# A minibinder for a DUF600 family protein

A methionine in a loop of the target, a DUF600 family protein from Gammaproteobacteria, lies among the loop and strand side chains of a 63-residue minibinder. Beside it, the binder's second strand pairs with a target strand.

Target sequence: MKEQEIYQRIGELLWSIMPEEAVRIDFLGDIYPEHYSGGAQWVLANGEDCYFPMGGRPYEIEREIIDLMHKLKEISSQEWTQYIFSLTNDMAFNIKFAYVPEDDSWGSLYMKGISDLTWEEADKYNIPREIWEERVKAKAEKQDS

Starting binder: QLTFEEVIKKLAKKYGISEEELLNSSEGIIDIPIEDIEDVDEKVRHFLYEKKGKVFLRIIYPK

Backbone model:
Amino acid sequence: MKEQEIYQRIGELLWSIMPEEAVRIDFLGDIYPEHYSGGAQWVLANGEDCYFPMGGRPYEIEREIIDLMHKLKEISSQEWTQYIFSLTNDMAFNIKFAYVPEDDSWGSLYMKGISDLTWEEADKYNIPREIWEERVKAKAEKQDS
Amino acid sequence: QLTFEEVIKKLAKKYGISEEELLNSSEGIIDIPIEDIEDVDEKVRHFLYEKKGKVFLRIIYPK
């Protein structure tokens, strides 16, 4: 399956679950050697983020998108671990990738590493202070070498 | 249909710990095995999460 075919299929799947009131639907995910995550959420015209109810989420569709992203990673020449696929209500799509090393990742944080956060941001993600300090120090030492 | 608080209560009882203990140890993230999710009608931020072949619903909640 070619890259462009993967993007087209993901766009079709997201369109099929996009709520009428949404101006944009985002599928966020990550892929690591022994675990992965992903899920859809959407934005209203007023900028509010919205989520599916836990019992009513379209997980079969979301699972298919995750599988397509795994296939994309197999054929990609660029290294990445996280992504956001966005579809606006005019049917335009955009995909962004990030390389976040697993030891700098956090389960609720997408497209940024722990070491990219201020303490105030990290605290909002429930990241323990000592973990944040360790990651920031490791980043600073790597940049100095 | 269950609220997030009712789900937390069920999980705490299942694991034999207090709700406070469950929430404090989670660091803002609770992973619920997908087979334990029933008709839960709570709109919270959550993701599909798979580790070692087991699928969870990963719930993100504020402190």
């Amino acid at each position: 399956m070619k890259e462009q075919e993967i993007y087209q299929r993901i766009g079709e799947l997201l369109w099929s679950i996009m709520p009428e009131e949404a101006v944009r639907i985002d599928f966020l995910g990550d892929i690591y050697p022994e675990h992965y995550s992903g899920g859809a959420q959407w934005v209203l015209a007023n900028g509010e983020d919205c989520y599916f109810p836990m019992g009513g989420r379209p997980y079969e569709i979301e699972r298919e998108i995750i599988d397509l992203m795994h296939k994309l990673k197999e054929i990609s020449s660029q290294e990445w671990t996280q992504y956001i696929f966005s579809l606006t209500n005019d049917m335009a799509f955009n995909i962004k990738f990030a390389y976040v090393p697993e030891d700098d990742s956090w389960g609720s944080l997408y497209m940024k590493g722990i070491s990219d956060l201020t303490w105030e941001e990290a605290d909002k993600y429930n990241i323990p202070r000592e973990i944040w300090e360790e990651r920031v120090k490791a980043k600073a030492e790597k940049q100095d070498s | 249909q269950l609220t997030f608080e009712e789900v937390i209560k069920k999980l705490a009882k299942k694991y034999g710990i207090s709700e406070e203990e469950l929430l404090n140890s989670s660091e803002g993230i609770i992973d619920i095995p997908i087979e334990d999710i029933e008709d839960v009608d709570e709109k919270v931020r959550h993701f599909l999460y798979e580790k070692k072949g087991k699928v969870f619903l990963r719930i993100i909640y504020p402190k």

All structures and binding outcomes here come from computation rather than experiment. Each variant makes one or more swaps in the working design, the best binder so far, and is compared with it. Swaps are carried forward only where stated.

1. Carrying Tyr49Arg, the modelled complex appears far less stable than the starting one. The tyrosine, in the binder's second strand, rests against target His35 and Ser37, whereas the variant has no reliable bound arrangement. A flexible, charged side chain may be a poor substitute for a ring here.

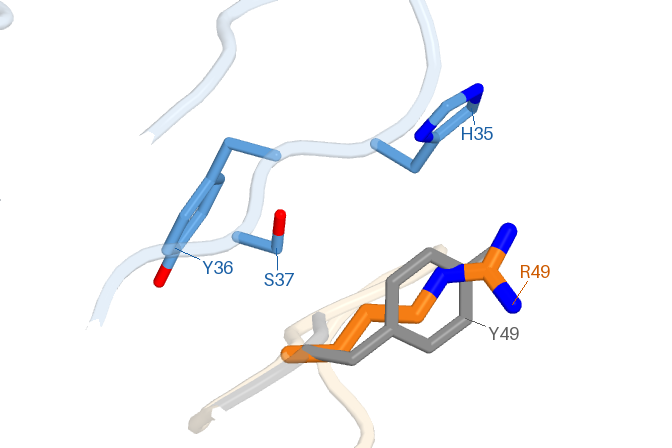
Tyr49Arg, with the old side chain gray, the new one orange, and target His35, Tyr36 and Ser37 blue. In every panel, a dashed line is a polar contact in that particular model; some don't hold up in repeat predictions, and the text doesn't count them.

2. With Ile34Phe in place, predicted binding stays about level. The loop isoleucine has no steady partner, while phenylalanine reaches target Tyr59. Together with some shifts elsewhere, this added aromatic contact brings no clear advantage.

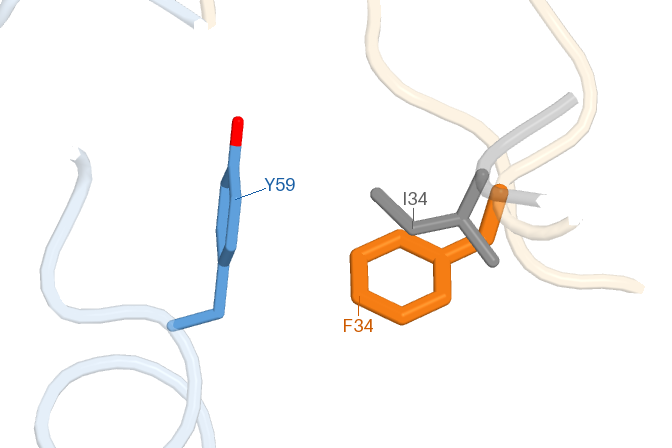
Ile34Phe beside target Tyr59.

3. As far as predicted binding goes, Glu38Phe/Val44Gly/Lys63Thr is detrimental. Among these loop positions, 38 still only grazes target Gly55, and Thr63 gains a hydrogen bond to target Asn126. Gly44 gives up valine's packing against target Met54, and neighbouring backbone hydrogen bonds to Met54 and Gly55 disappear, which suggests a loosened binder loop.

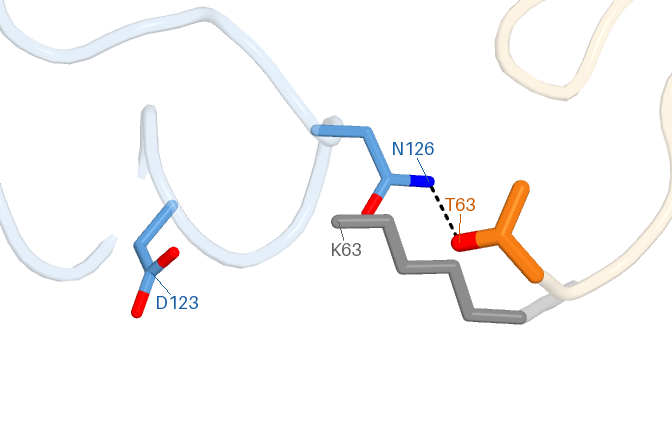
Lys63Thr with target Asp123 and Asn126.

4. For the Ile29Tyr/Arg45Val/Ile60Tyr/Lys63Arg variant, binding is expected to decrease sharply. In the working design, the strand isoleucines lie against target Gly107 and Ser108, and Arg45 hydrogen-bonds to target Gln41 while leaning on Tyr51. The variant cannot be placed with confidence, so crowding by the tyrosines and loss of Arg45 remain only possible causes.

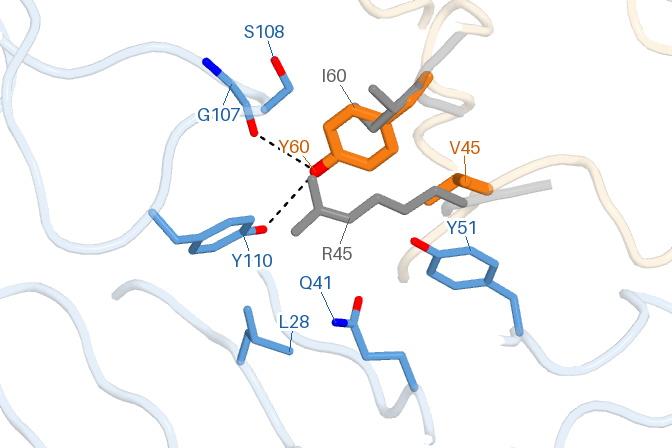
Arg45Val/Ile60Tyr with target Gln41, Tyr51, Gly107 and Ser108.

5. Carrying Phe47Ile, the modelled complex appears less stable. The second-strand phenylalanine covers target Gly38, Gly39 and Tyr110. Isoleucine loses Gly38, and the preceding binder loop loses its backbone bonds to target Met54 and Gly55. Glycines leave the target backbone exposed, and a flat ring probably covers it better than a branched chain.

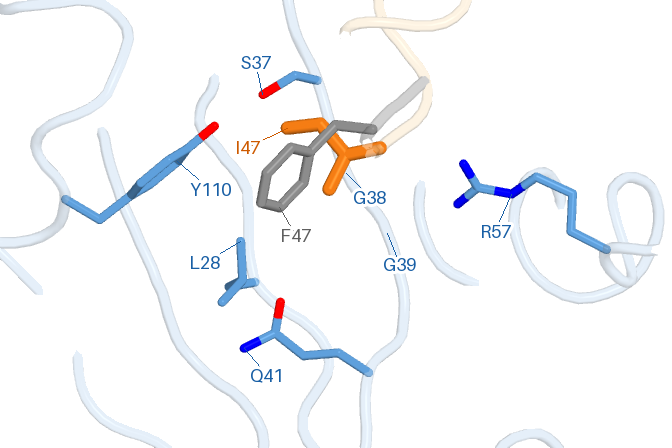
Phe47Ile with target Gly38, Gly39 and Tyr110.

6. With Lys63Leu in place, predicted binding rises. The binder's terminal lysine hardly reaches target Asn126, but leucine settles against it. A less flexible, uncharged side chain may be easier to pack at this edge of the site. The swap enters the working design.

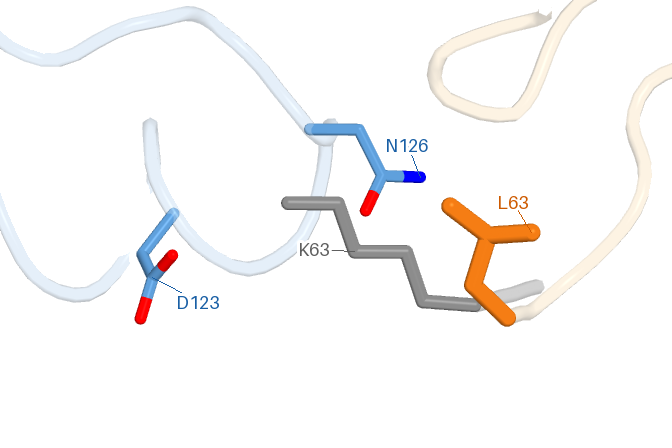
Lys63Leu near target Asp123 and Asn126.

7. For binding the target, Glu27Lys/Arg45Lys/His46Asn/Leu63Lys is predicted to be detrimental. Lys45 keeps target Tyr51 but loses the hydrogen bond to Gln41, while Asn46 preserves contact with target Met54 and Arg57. Lys27 packs against target Trp106 and Pro128, and Lys63 forms a salt bridge with target Asp123. These gains may not repay the loss of Arg45 and the favourable Leu63.

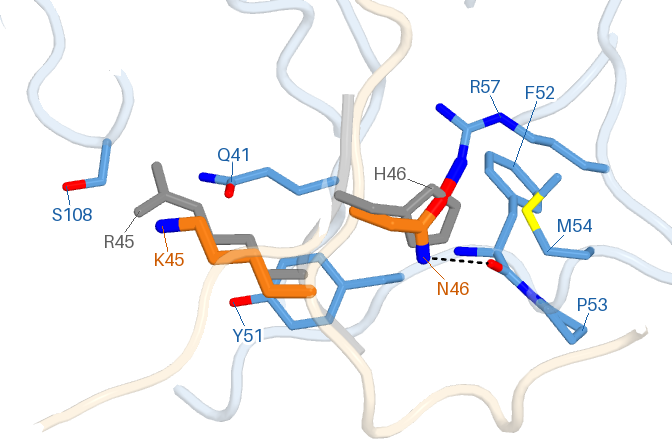
Arg45Lys/His46Asn with target Gln41, Tyr51, Met54 and Arg57.

8. Once Glu42Tyr/Lys43Tyr/Tyr49Phe/Leu63Val is introduced, binding is expected to decrease greatly. The original residues meet target Met54, Pro53, His35 and Asn126, respectively. No dependable complex emerges for the variant, so the bulkier loop cannot be separated from the missing hydroxyl at 49 or the shorter side chain at 63.

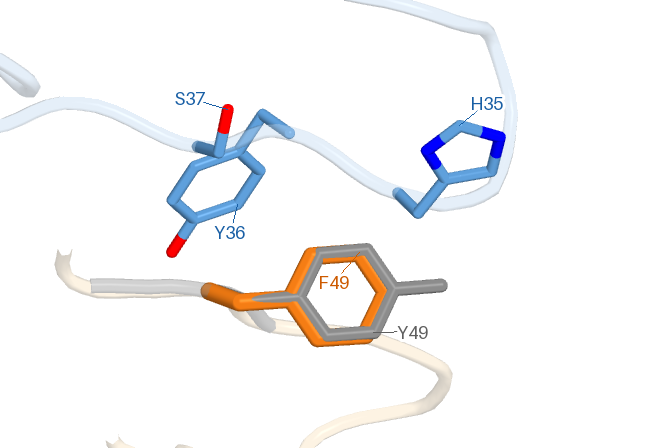
Tyr49Phe beside target His35, Tyr36 and Ser37.

9. Carrying Val40Leu/Arg45Pro/Tyr49His, the computed complex appears less stable. His49 gains hydrogen bonds to target Ser37 and the Tyr36 backbone. However, Leu40 loses the backbone bond to target Gly55, and Pro45 cannot donate a hydrogen bond to target Gln41. Losses in the loop plausibly outweigh gains on the strand.

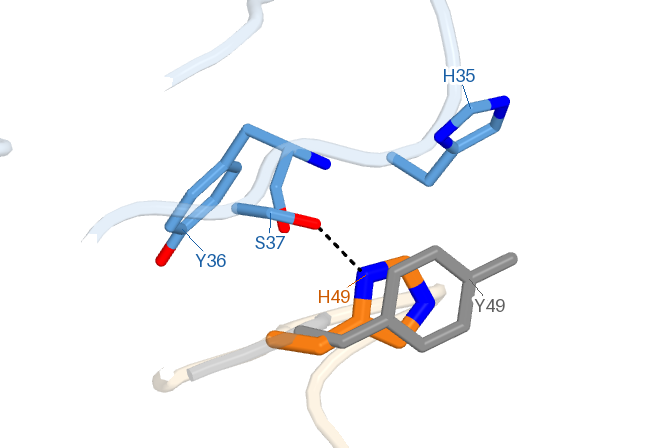
Tyr49His with target His35, Tyr36 and Ser37.

10. With Glu42His/Lys43Trp/His46Met/Leu57Glu in place, predicted binding falls steeply. The replaced residues gather around target Pro53, Met54 and Arg57, and the variant finds no convincing fit. One possible cause is the carboxylate at binder position 57, where a third-strand leucine offered the methionine a nonpolar surface.

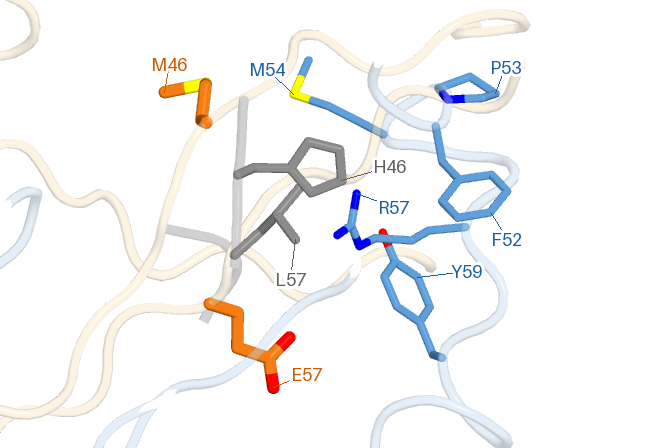
His46Met/Leu57Glu laid onto the earlier design's pose, with target Met54, Arg57 and Tyr59.

11. As far as computed binding goes, Ile29Glu/Ile30Phe/Glu42Pro/Phe47Glu is highly detrimental. Glu29 and Glu47 only brush the target surface around Gly107 and Gly38 that their hydrophobic predecessors covered. Pro42, which has no amide hydrogen, loses the backbone bond to target Met54, and position 30 remains without a steady partner. Lost packing and lost backbone pairing may both contribute.

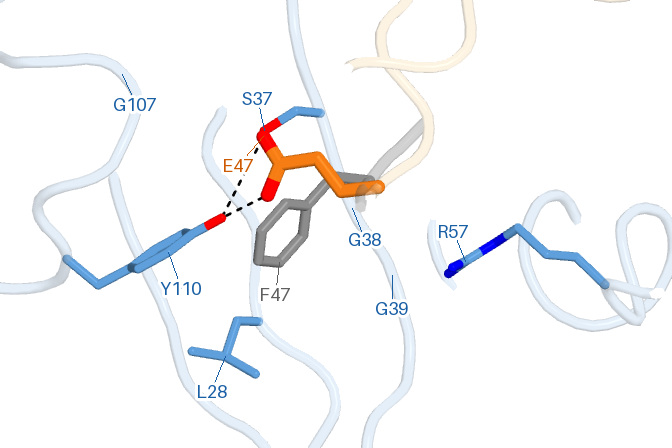
Phe47Glu with target Leu28, Gly38, Gly39 and Tyr110.

12. For Glu27Arg/Glu38His/Asp41Leu/Glu50Asp, binding is expected to drop far below that of the working design. The replaced loop residues scarcely touch the target, but second-strand Glu50 hydrogen-bonds to target Tyr36 and forms a salt bridge with target Arg63. Aspartate may be too short to do the same, although the variant's placement is too uncertain to tell.

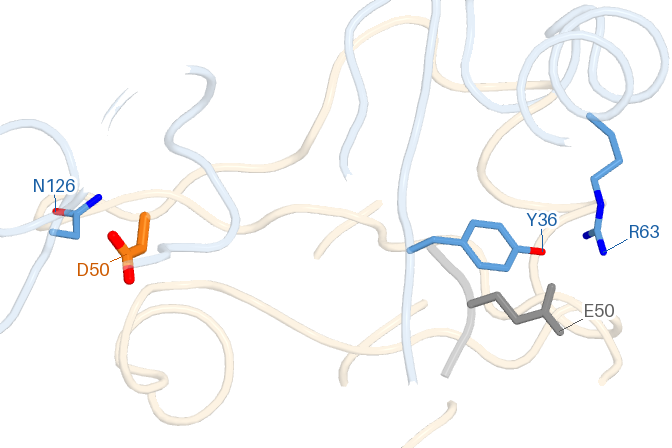
Glu50Asp laid onto the earlier design's pose, with target Tyr36 and Arg63.

13. Carrying Tyr15Met/Glu27Pro/Arg45Pro, the modelled complex appears much less stable. Pro45 again keeps target Tyr51 and loses Gln41, and binder Phe4 leaves target Met54. Helix position 15 has no steady target contact and position 27 only faint ones, so the contacts do not fully explain the size of the loss.

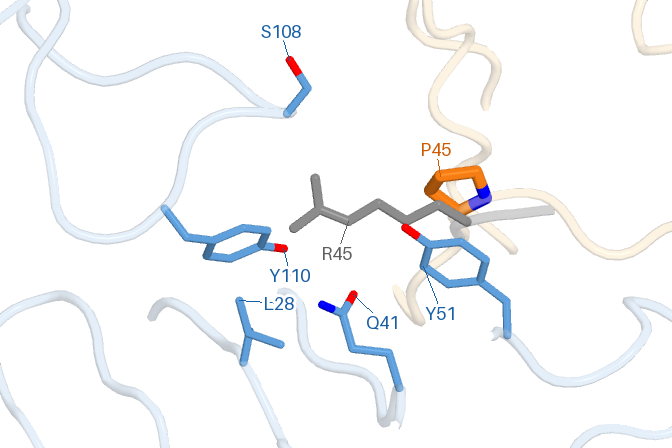
Arg45Pro with target Gln41 and Tyr51.

14. With Phe4Leu/Val40Tyr/Lys43Leu/Arg45Ile in place, predicted binding falls sharply. The original side chains all press against the target loop bearing Tyr51, Pro53 and Met54, and isoleucine cannot reproduce arginine's hydrogen bond to target Gln41. The variant yields no trustworthy complex, and no single swap can be blamed.

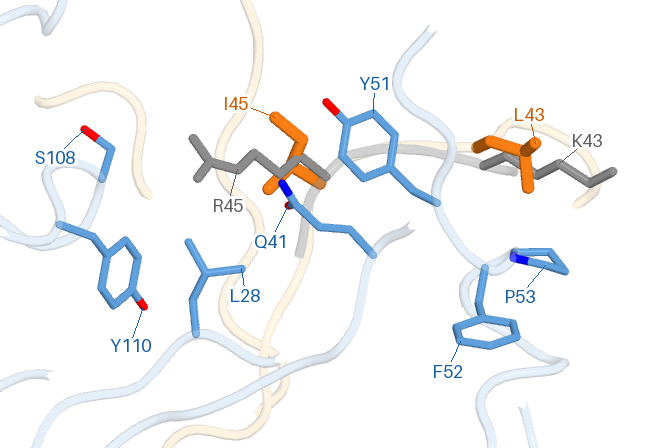
Lys43Leu/Arg45Ile with target Gln41, Tyr51 and Pro53.

15. For predicted binding, Leu48Lys is severely detrimental. This second-strand leucine pairs its backbone with target Gly38 and sets its side chain against target Tyr59 and Ile66. With lysine, no credible binding mode is found, probably because burying a charge in that hydrophobic patch is costly.

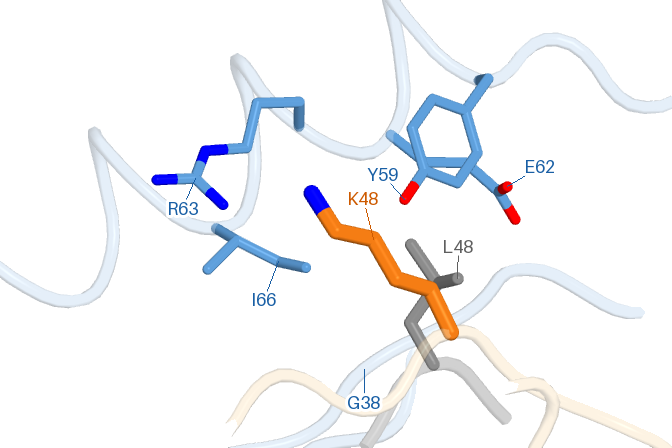
Leu48Lys with target Gly38, Tyr59 and Ile66.

16. Once Glu27Gly/Glu38Lys/Glu42Ser/His46Ala is introduced, binding is expected to increase. Ser42 and Ala46 shed side-chain contacts but keep their backbone hydrogen bonds to target Met54 and Arg57. Positions 27 and 38 stay marginal, while binder Ile37 now meets target Tyr59. Reduced bulk or negative charge may help, but the contacts leave the cause open. All four swaps join the working design.

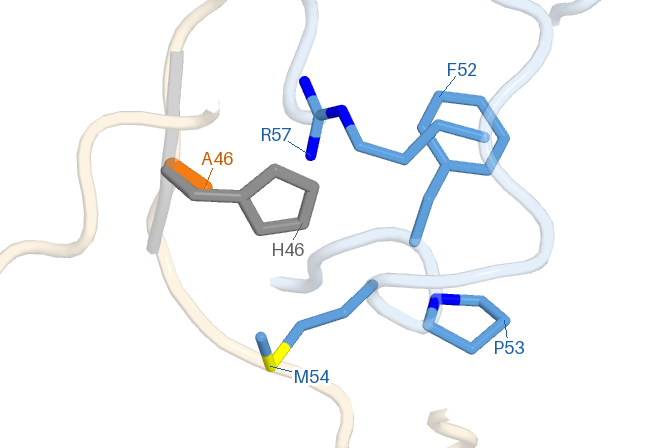
His46Ala with target Met54 and Arg57.

17. Carrying Val55Arg, the modelled complex appears about as stable as the working design. The third-strand valine only skims target Arg63, whereas arginine lies against it. The added packing may be offset by repulsion between the positive charges.

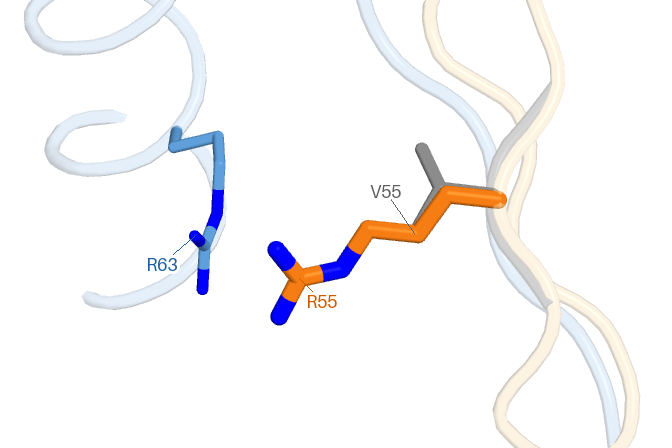
Val55Arg beside target Arg63.

18. With Ile34Phe/Tyr49His/Tyr61Gln in place, predicted binding rises. His49 keeps a ring against target His35 and adds hydrogen bonds to Ser37 and the Tyr36 backbone, as in variant 9, but now with binder Val40 and Arg45 intact. Position 34 meets target Tyr59 before and after, and position 61 still just grazes target Asn126. The new bonds are a plausible cause, though no variant isolates them. All three swaps are kept.

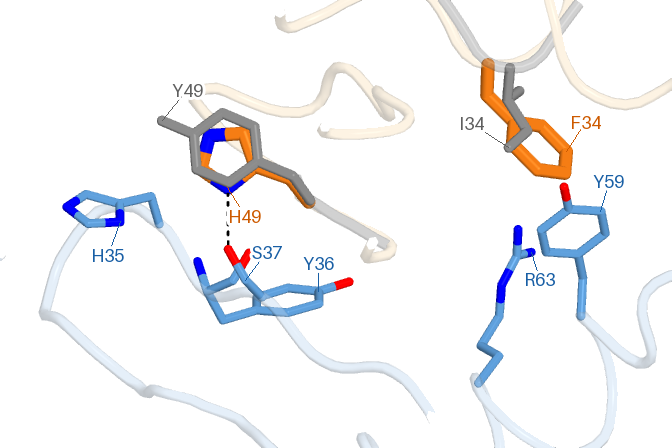
Ile34Phe/Tyr49His with target His35, Tyr36, Ser37 and Tyr59.

19. As far as modelled binding goes, Phe34Asp/Lys43Leu/Ala46Tyr is strongly detrimental. The working design meets target Tyr59, Pro53 and Arg57 through these positions, while the variant has no well-defined placement. Aspartate may suit the target tyrosine poorly, and a large ring at binder position 46 may crowd the target loop.

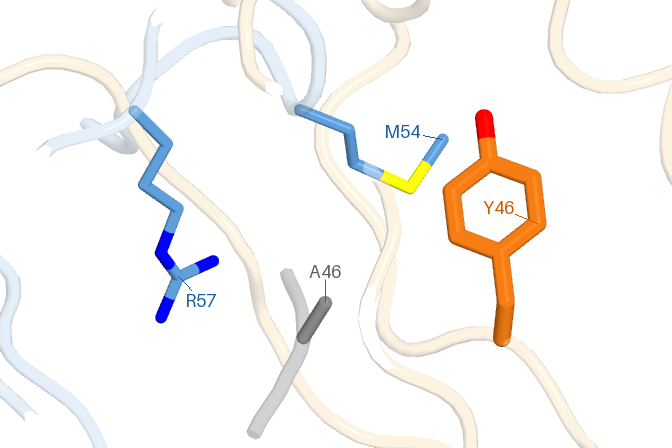
Ala46Tyr laid onto the earlier design's pose, with target Met54 and Arg57.

The best design overall is variant 18, which carries Glu27Gly/Ile34Phe/Glu38Lys/Glu42Ser/His46Ala/Tyr49His/Tyr61Gln/Lys63Leu. It is predicted to bind far better than the starting binder, and its interface is modelled with confidence.

Final binder: QLTFEEVIKKLAKKYGISEEELLNSSGGIIDIPFEDIKDVDSKVRAFLHEKKGKVFLRIIQPL

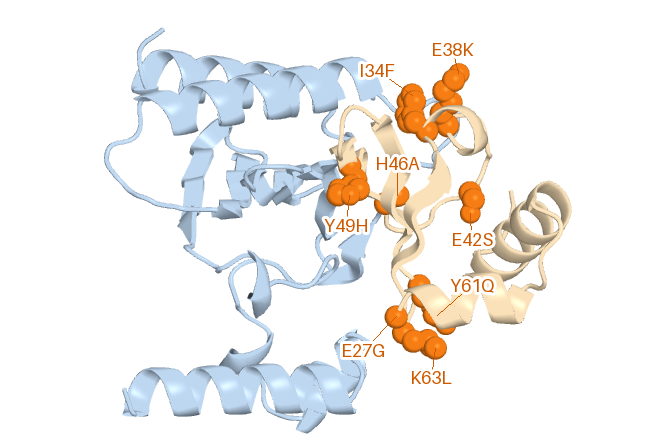
The final complex, with the target pale blue, the binder pale orange, and side chains that differ from the start as orange spheres.

The predictions favour a binder strand that pairs with the backbone of target Tyr36 and Gly38. The clearest preferences along it, from single swaps, are a flat aromatic ring at 47 over the target glycines, a hydrophobic leucine at 48, and a ring rather than arginine at 49, where histidine also offers hydrogen bonds. At the binder's end, Leu63 is favoured over lysine.

Combined swaps suggest, less firmly, keeping binder Arg45 for target Gln41, Glu50 for target Tyr36, and the backbone bonds from positions 40 and 42 to the target loop. In the best model, binder Ile37, Val40, Val44, Leu57 and Ile59 give target Met54 a nonpolar surround, and small side chains suffice at 42 and 46. The predictions disfavour variants that put charge into the hydrophobic contacts, or proline or glycine into the binder loop that holds the methionine.